The starting design is an antibody Fv, made of a heavy and a light variable domain, modelled against a bacterial ArsR family transcriptional regulator.

Target: MNQLINLFKAFSDLNRLRVLAALSQHEELCACQITELLAITPASVSRHMNILISAHLVESRKEGRWVYYRLNRQNKQVNELVNWVMREFENDPAATETKERMAEILQYTPESLCQKQRQTSCSHKK

Starting design: VH: QVQLQQPGAELVKPGASVKLSCKASGYTFIRSLMNWVKQRPGQGLEWIGNVLPFSGVSNYNEKFKNKATLTVDTSSSTAYMQLSSLTSDDSAFYYCVRRGVKSLDYWGQGTLVTVSA VL: EIVMTQAAPSVPVTPGESVSISCRSSKSLLNSNGNNLLNWFLQRPGQSPQLLIYRASNRFSGVPDRFSGSGSETAFTLRTSRVEAEDVGVYYCMQLREPPYTFGSGTKLELK

In silico complex, binder last:
């Protein structure tokens, strides 16, 4: 079934596991905060987020030109799977890195991150 | 192994500006905050600010907000700090310091800035 | 801003003694992840500071096991057993809990 395949695809990437871990700890994050966390191109971030949304793990909302993401908690069985995957991810050093890096990023305003990221997004890579 | 290379000394005149460099190697530059720390000779340590190398967003100690400007060049893995309107109070060692997952784990050797007429 | 206090400006010691250095913060250094973001650095004469202890109690790579850190929230202690000549220098505590990040004034360890 396509939904099960999409779930496996969504979990099978370190950057998407980082996003899920960050959204598990923080109710809602803006796209610029996720971009800073992953330190990859905005196009690559958008591709990862679309995979998570298509798998019904993440949902987005727009407020003006701002995009915000949160975990999709509508399906209890999927939530239990996400919780299990996140418990397993906590054994990996990348999980600790993600938590501490997210805490650092939250010390900056989303406005300052978004403004600077737009200024640099065309001229350099990760 | 992580290395942060800084020039050893800069001699500058009062009122001028200086731009200090910190060239990083041995790690993924864009994934770790770069911090700057001031130490007057024989005295304590003061945090100046830091920069997120991917975006270039900086955070400053209010004491230094009008004195220091922190920038990065990701293509050369180099962090910069410009000090403006120099006075004798700015004569100090200036360290760049990486913020790893654990702490401020790797320090440059420091640049001694001397402000003299 | 968080004030870091090291009450003793210097501690004279005899080689082989154990010594404790205290640090207090004006605000809790415990973050939302359950970590006390208190760090200890040693600056030997003529050198840049080097990390000894992070998150209050964890030794950094290459730091001898005679060094240990303890404490929580606002009161912290660095202990070193069997002091050696290479332990001479100034010991600083530092908080990474919130900007502006701040250091204690330092405690100089001197051999008698």
């Amino acid at each position: 079934m396509n939904q099960l395949i999409n779930l496996f695809k969504a979990f099978s990437d370190l950057n998407r596991l980082r996003v899920l871990a960050a959204l598990s700890q923080h109710e809602e994050l803006c796209a610029c905060q996720i971009t800073e966390l992953l330190a990859i191109t905005p196009a690559s971030v958008s591709r990862h987020m679309n995979i998570l949304i298509s798998a019904h793990l993440v949902e987005s909302r727009k407020e003006g030109r701002w995009v915000y993401y949160r975990l999709n908690r509508q399906n209890k069985q999927v939530n239990e799977l996400v919780n299990w995957v996140m418990r397993e991810f906590e054994n990996d050093p990348a999980a600790t890195e993600t938590k501490e890096r997210m805490a650092e990023i939250l010390q900056y305003t989303p406005e300052s991150l978004c403004q600077k990221q737009r200024q640099t997004s065309c001229s350099h890579k990760k | 192994q992580v290395q942060l290379q800084q020039p050893g000394a800069e001699l500058v005149k009062p009122g001028a500006s200086v731009k200090l460099s910190c060239k990083a190697s041995g790690y993924t530059f864009i994934r770790s905050l770069m911090n700057w720390v001031k130490q007057r000779p024989g005295q304590g340590l003061e945090w100046i600010g830091n920069v997120l190398p991917f975006s270039g967003v900086s955070n400053y100690n209010e004491k230094f907000k009008n004195k220091a400007t922190l920038t990065v060049d990701t293509s050369s893995s180099t962090a910069y700090m410009q000090l403006s309107s120099l006075t004798s109070d700015d004569s100090a060692f200036y360290y760049c310091v990486r913020r790893g997952v654990k702490s401020l784990d790797y320090w440059g050797q420091g640049t001694l800035v001397t402000v003299s007429a | 801003e968080i004030v870091m206090t090291q009450a003793a400006p210097s501690v004279p010691v005899t080689p082989g003694e154990s010594v404790s250095i205290s640090c207090r913060s004006s605000k809790s250094l415990l973050n939302s992840n359950g970590n006390n973001l208190l760090n200890w650095f040693l600056q030997r004469p003529g050198q840049s500071p080097q990390l000894l202890i992070y998150r209050a109690s964890n030794r950094f790579s290459g730091v001898p096991d005679r060094f240990s850190g303890s404490g929580s929230e606002t009161a912290f202690t660095l202990r070193t057993s069997r002091v050696e000549a290479e332990d001479v220098g100034v010991y600083y505590c530092m908080q990474l809990r919130e900007p502006p990040y701040t250091f204690g004034s330092g405690t100089k360890l001197e051999l008698k």

Numbering runs sequentially along each chain. Binder residues are labelled heavy or light, and all others belong to the target.

The heavy chain makes most of the contacts. In CDR-H2, heavy F54 lies against T35, E36, A39 and I40, while heavy L52 and heavy V57 meet Y108. Heavy R31 in CDR-H1 forms a salt bridge with E97, and heavy R99 in CDR-H3 forms another with E104. The light chain adds hydrogen bonds to Q25, E100 and Q107.

Nothing here is measured in a lab: the structures and the outcomes are all computed. Each mutant is built on, and compared with, the best design so far, called the template.

## Mutant 1: heavy 52, 59 and 101

What heavy L52Y + N59I + V101N does, basically, is cut predicted binding sharply. In the template, heavy L52 rests on E36 and Y108, heavy N59 on Y108, and heavy V101 on T96 and E97. The mutant has no reliable docked structure, so its contacts are unknown. A bulky tyrosine might crowd the area around Y108, or asparagine might be a poor substitute for valine's nonpolar surface, but the edits cannot be separated.

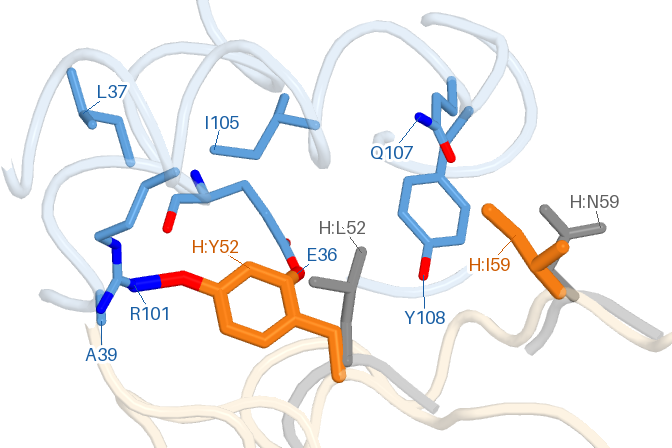
Heavy L52Y and N59I near target E36, I105 and Y108, with old side chains in gray, new ones in orange and target residues in blue. The close-ups each come from a single predicted structure, whose polar contacts are dashed; some don't hold up in repeat predictions, and the text doesn't count them.

## Mutant 2: heavy 99

Heavy R99K has a strongly favorable predicted effect. Arginine both lies against E104 and pairs with its charge, whereas lysine keeps just the salt bridge. Nearby, heavy V101 shifts from E97 to E100, and light R55 gains a salt bridge with E100 as light N33 and light N35 lose their hydrogen bonds to it.

The slimmer lysine may let the loops settle better around these glutamates while still supplying a positive charge. This mutant becomes the template.

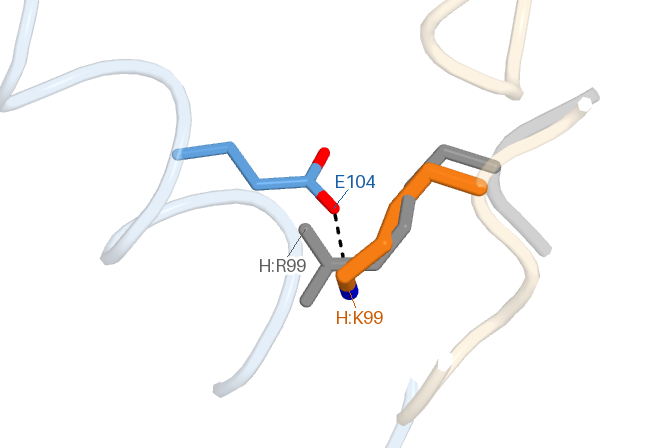
Heavy R99K beside target E104.

## Mutant 3: heavy 30 and 57, light 55

With heavy I30T + heavy V57I + light R55H, the modelled interaction is weakened. Heavy I30 sits against A39, but threonine only grazes A39 and R101. Heavy I57 covers the same residues as valine: Y108, S112, L113 and K116. Light H55, shorter than arginine and mostly uncharged, gives up the salt bridge with E100, and heavy N50 loses its hydrogen bond to Y108.

Losing either the packing or the charge pair could explain the decline. None of the edits is kept.

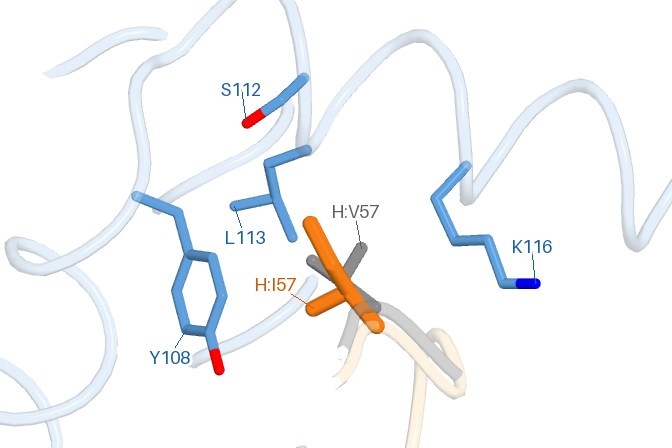
Heavy V57I among target Y108, S112, L113 and K116.

## Mutant 4: heavy 30

Binding-wise, heavy I30T on its own is predicted to be impaired. Again the threonine only brushes A39, and a regained contact between heavy V101 and E97 does not compensate. Alanine offers a small nonpolar surface, which probably suits a hydrocarbon side chain better than one carrying a hydroxyl. The template keeps its isoleucine.

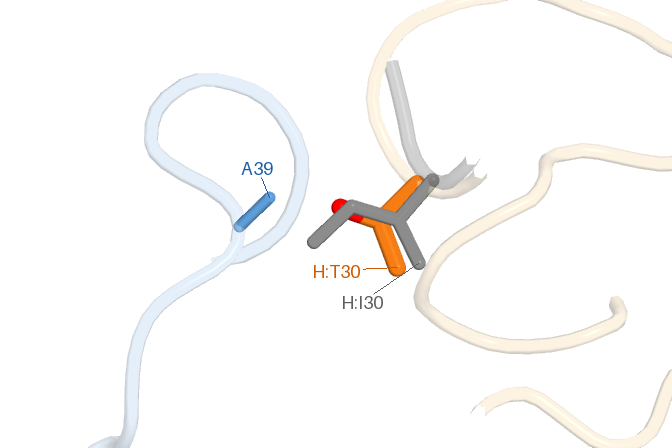
Heavy I30T next to target A39.

## Mutant 5: heavy 31

Heavy R31S is predicted to be highly detrimental to binding. The arginine sits close to the like charges of R18 and R101, which might look like a liability. But it also bridges to E97 and hydrogen-bonds to the backbone of L38. Serine has neither that reach nor that charge, and no dependable pose emerges. The arginine's attractions appear to outweigh any repulsion, and it stays.

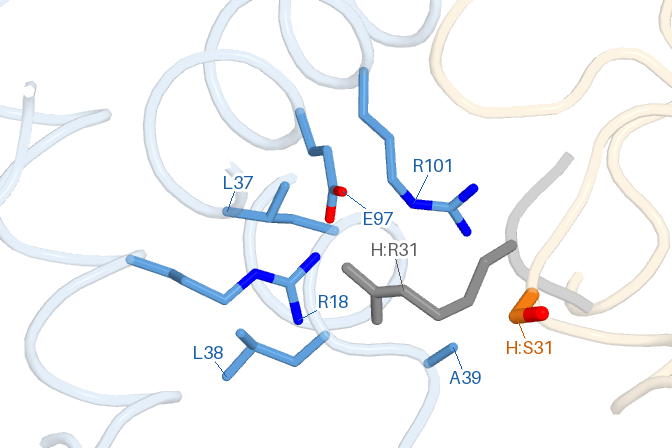
Heavy R31S with target R18, L38, E97 and R101.

## Mutant 6: heavy 99

The complex bearing heavy K99Y is expected to be much looser than the template's. Tyrosine replaces a flexible, positive side chain with a neutral ring that cannot form the salt bridge to E104, and the model no longer places the antibody with confidence. Since arginine and lysine both make that bridge, the position seems to need a positive charge, little bulk, or both.

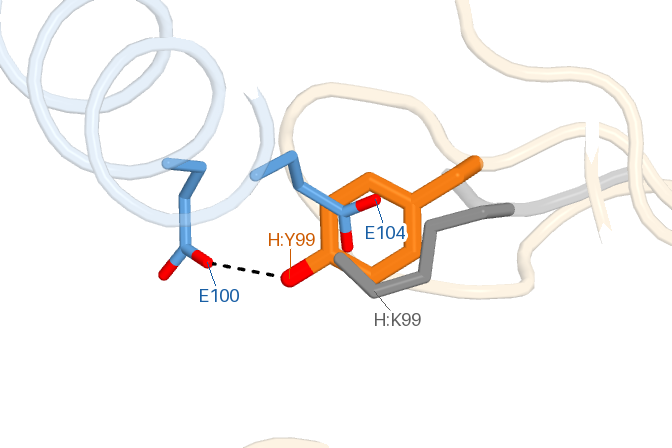
Heavy K99Y near target E100 and E104.

## Mutant 7: heavy 54, 58 and 99

Heavy F54Q + S58A + K99E greatly reduces predicted binding. Glutamine removes the ring that covers T35, E36, A39 and I40, and glutamate puts a negative charge where lysine paired with E104. Heavy S58 had only a glancing contact with Y108. With no trustworthy structure to inspect, the lost ring and the reversed charge are both plausible causes.

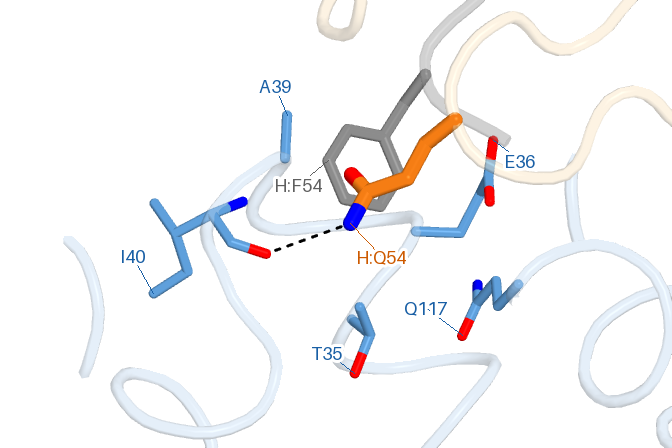
Heavy F54Q with target T35, E36, A39 and I40.

## Mutant 8: heavy 54, 55 and 56

For heavy F54H + S55Y + G56D, the computed effect is very unfavorable. Histidine is smaller and more polar than phenylalanine. Tyrosine is much larger than heavy S55, which hydrogen-bonds to E36 through both side chain and backbone. Aspartate replaces a glycine that just reaches K116 and may help the loop turn. The pose becomes uncertain, and any of these edits could be responsible.

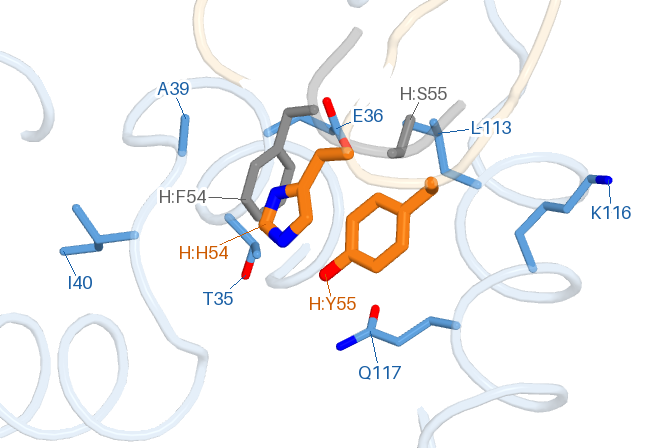
Heavy S55Y and F54H near target T35, E36, A39, I40 and K116.

## Mutant 9: light 97

In the light R97L mutant, the predicted interaction is preserved. Arginine and leucine alike make only marginal contact with Q107, so this CDR-L3 position seems too peripheral for its charge to matter much. Heavy S55 picks up a backbone hydrogen bond to T120 without a clear benefit, and the template stays as it is.

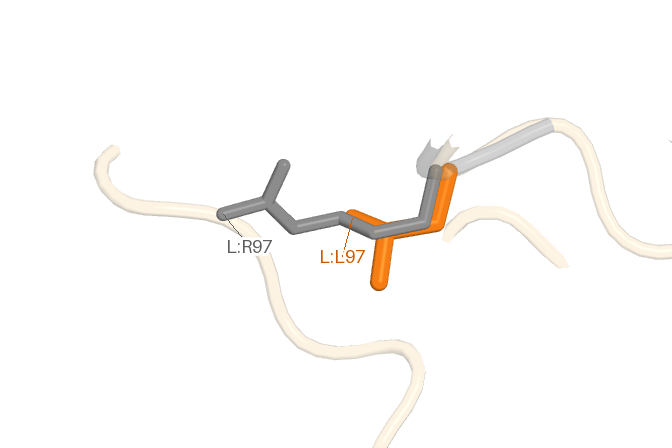
Light R97L, with no target residue close enough to be drawn.

## Mutant 10: heavy 30, 57 and 105

Predicted binding is improved with heavy I30T + V57I + D105L. As before, heavy T30 loosens the contact with A39, and heavy I57 keeps valine's partners. Heavy 105, in CDR-H3, makes no lasting target contact as either aspartate or leucine. Elsewhere, heavy L52 reaches I105, heavy R31 bonds to the backbone of L37, and heavy S55 bonds to T120. Heavy N50 and light Y101 lose their hydrogen bonds to Y108 and Q107.

The gain comes despite an edit that hurt on its own. Removing an aspartate might reshape CDR-H3 or ease repulsion from this acidic face of the target, but heavy D105L is never tested alone. All three edits enter the template.

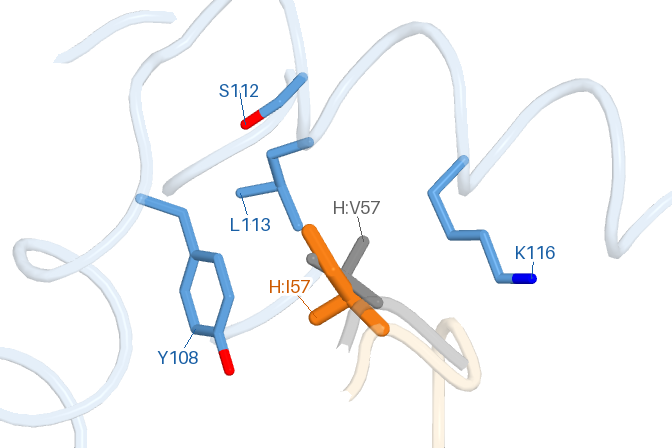
Heavy V57I against target Y108, S112, L113 and K116.

## Mutant 11: light 101

Light Y101L is likely neutral for binding, according to the prediction. The tyrosine has already lost its hydrogen bond to Q107 and only skims it, so little is sacrificed when leucine makes no stable contact at all. The edit is not carried forward.

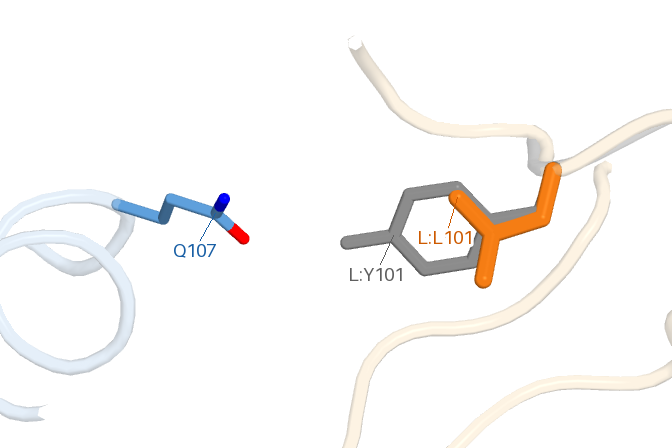
Light Y101L near target Q107.

## Mutant 12: heavy 57, 99 and 101

With heavy I57V + K99R + V101P, the modelled complex is far looser. The two reversions keep their partners: heavy V57 meets the same patch around Y108, and heavy R99 still bridges to E104. Proline gives up heavy V101's packing on E97 and only grazes E100, while heavy L52 loses I105.

Proline may restrict the shape of CDR-H3, and mutant 2 already favored lysine over arginine, so both could contribute.

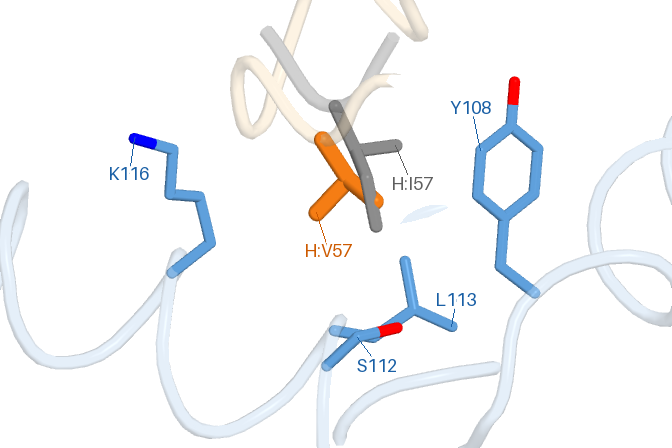
Heavy I57V beside target Y108, S112, L113 and K116.

## Mutant 13: heavy 54, 58 and 102

Heavy F54Q + S58W + K102Y brings a large drop in predicted binding. The phenylalanine ring is gone again, and a big tryptophan replaces a serine at the edge of Y108. Heavy K102 bonds to E100 through its backbone, which tyrosine could do in principle, though its positive charge may also suit this acidic helix. The model finds no convincing arrangement, leaving the cause unresolved.

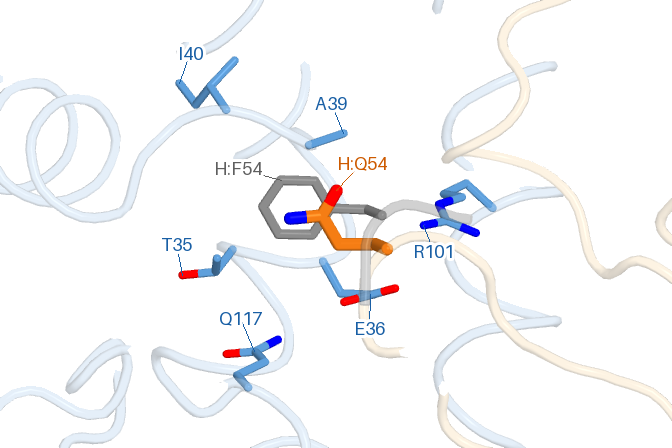
Heavy F54Q near target T35, E36, A39 and I40.

## Mutant 14: heavy 30, 53 and 103

The predicted effect of heavy T30V + P53T + S103N is favorable. Valine is threonine's shape with a methyl in place of the hydroxyl, and it restores packing on A39. Heavy 53 stays clear of the target, and heavy 103 only brushes E100 before and after. Heavy R31 trades its hydrogen bonds with L37, L38 and R101 for packing on R101, and heavy N59 gains a backbone hydrogen bond to Y108.

The recovered nonpolar contact fits the lesson of mutant 4, although the other edits could help through loop shape. This is the new template.

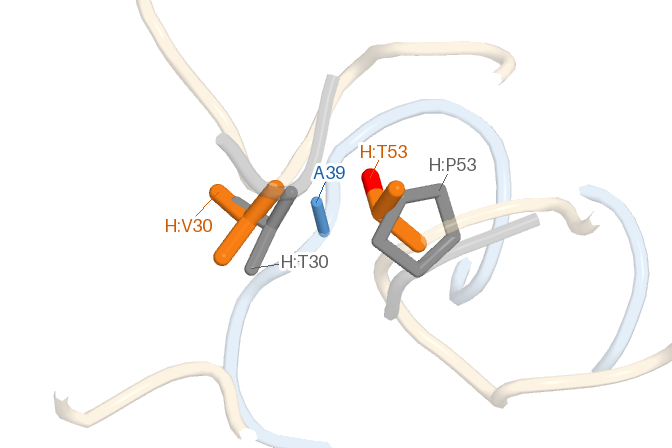
Heavy T30V and P53T near target A39.

## Mutant 15: heavy 52, 54 and 55

With heavy L52F + F54Y + S55T, the computed interaction is greatly weakened. Heavy F52 keeps leucine's partners, E36, I105 and Y108. Heavy Y54 gains hydrogen bonds to the backbone of I40 and T41, but no longer lies against T35 and E36. Heavy T55 keeps a side-chain bond to E36 while losing the backbone bonds to E36 and T120, and heavy I57 comes off Y108 and S112.

Each edit is conservative, yet each adds bulk, and together they may push CDR-H2 out of a snug fit. The template is retained.

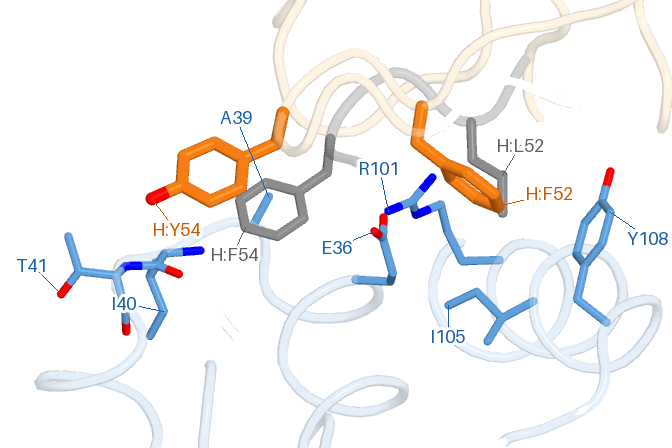
Heavy F54Y and L52F with target E36, A39, I40, T41, I105 and Y108.

## What the target wants

The best design is mutant 14, with a confidently modelled interface and much better predicted binding than the start. It carries heavy I30V + P53T + V57I + R99K + S103N + D105L and the original light chain.

Final design: VH: QVQLQQPGAELVKPGASVKLSCKASGYTFVRSLMNWVKQRPGQGLEWIGNVLTFSGISNYNEKFKNKATLTVDTSSSTAYMQLSSLTSDDSAFYYCVRKGVKNLLYWGQGTLVTVSA VL: EIVMTQAAPSVPVTPGESVSISCRSSKSLLNSNGNNLLNWFLQRPGQSPQLLIYRASNRFSGVPDRFSGSGSETAFTLRTSRVEAEDVGVYYCMQLREPPYTFGSGTKLELK

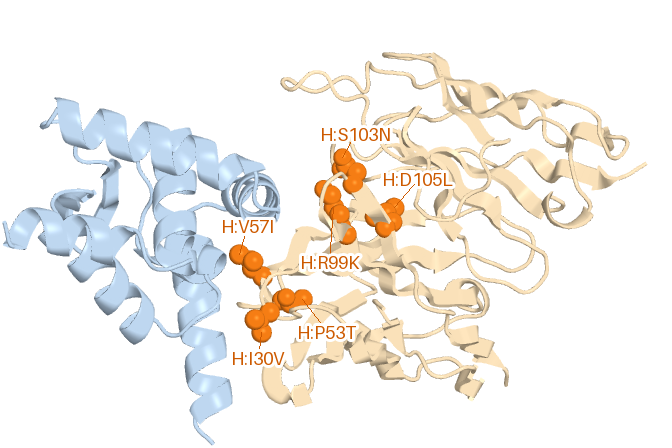
The final complex, with the target in pale blue, the binder in pale orange and the side chains that differ from the start as orange spheres.

The predictions favor positive charges facing the target's acidic helix: heavy R31 at E97, light R55 at E100 and heavy K99 at E104. The clearest single gain comes from lysine in place of arginine at heavy 99.

They also favor close nonpolar packing, with valine or isoleucine at heavy 30 against A39, and valine at heavy 101 against T96 and E97. In CDR-H2, heavy F54 covers T35, E36, A39 and I40, heavy L52 and heavy I57 meet Y108, and the small heavy S55 bonds to E36. Every mutant altering heavy 52, 54 or 55 fares far worse, though always with several edits at once.

The things to avoid are removing the charge at heavy 31 or 99 and, more tentatively, crowding heavy 52 to 55 or making heavy 30 or 54 polar. Light 97 and light 101 each accept leucine with little predicted change.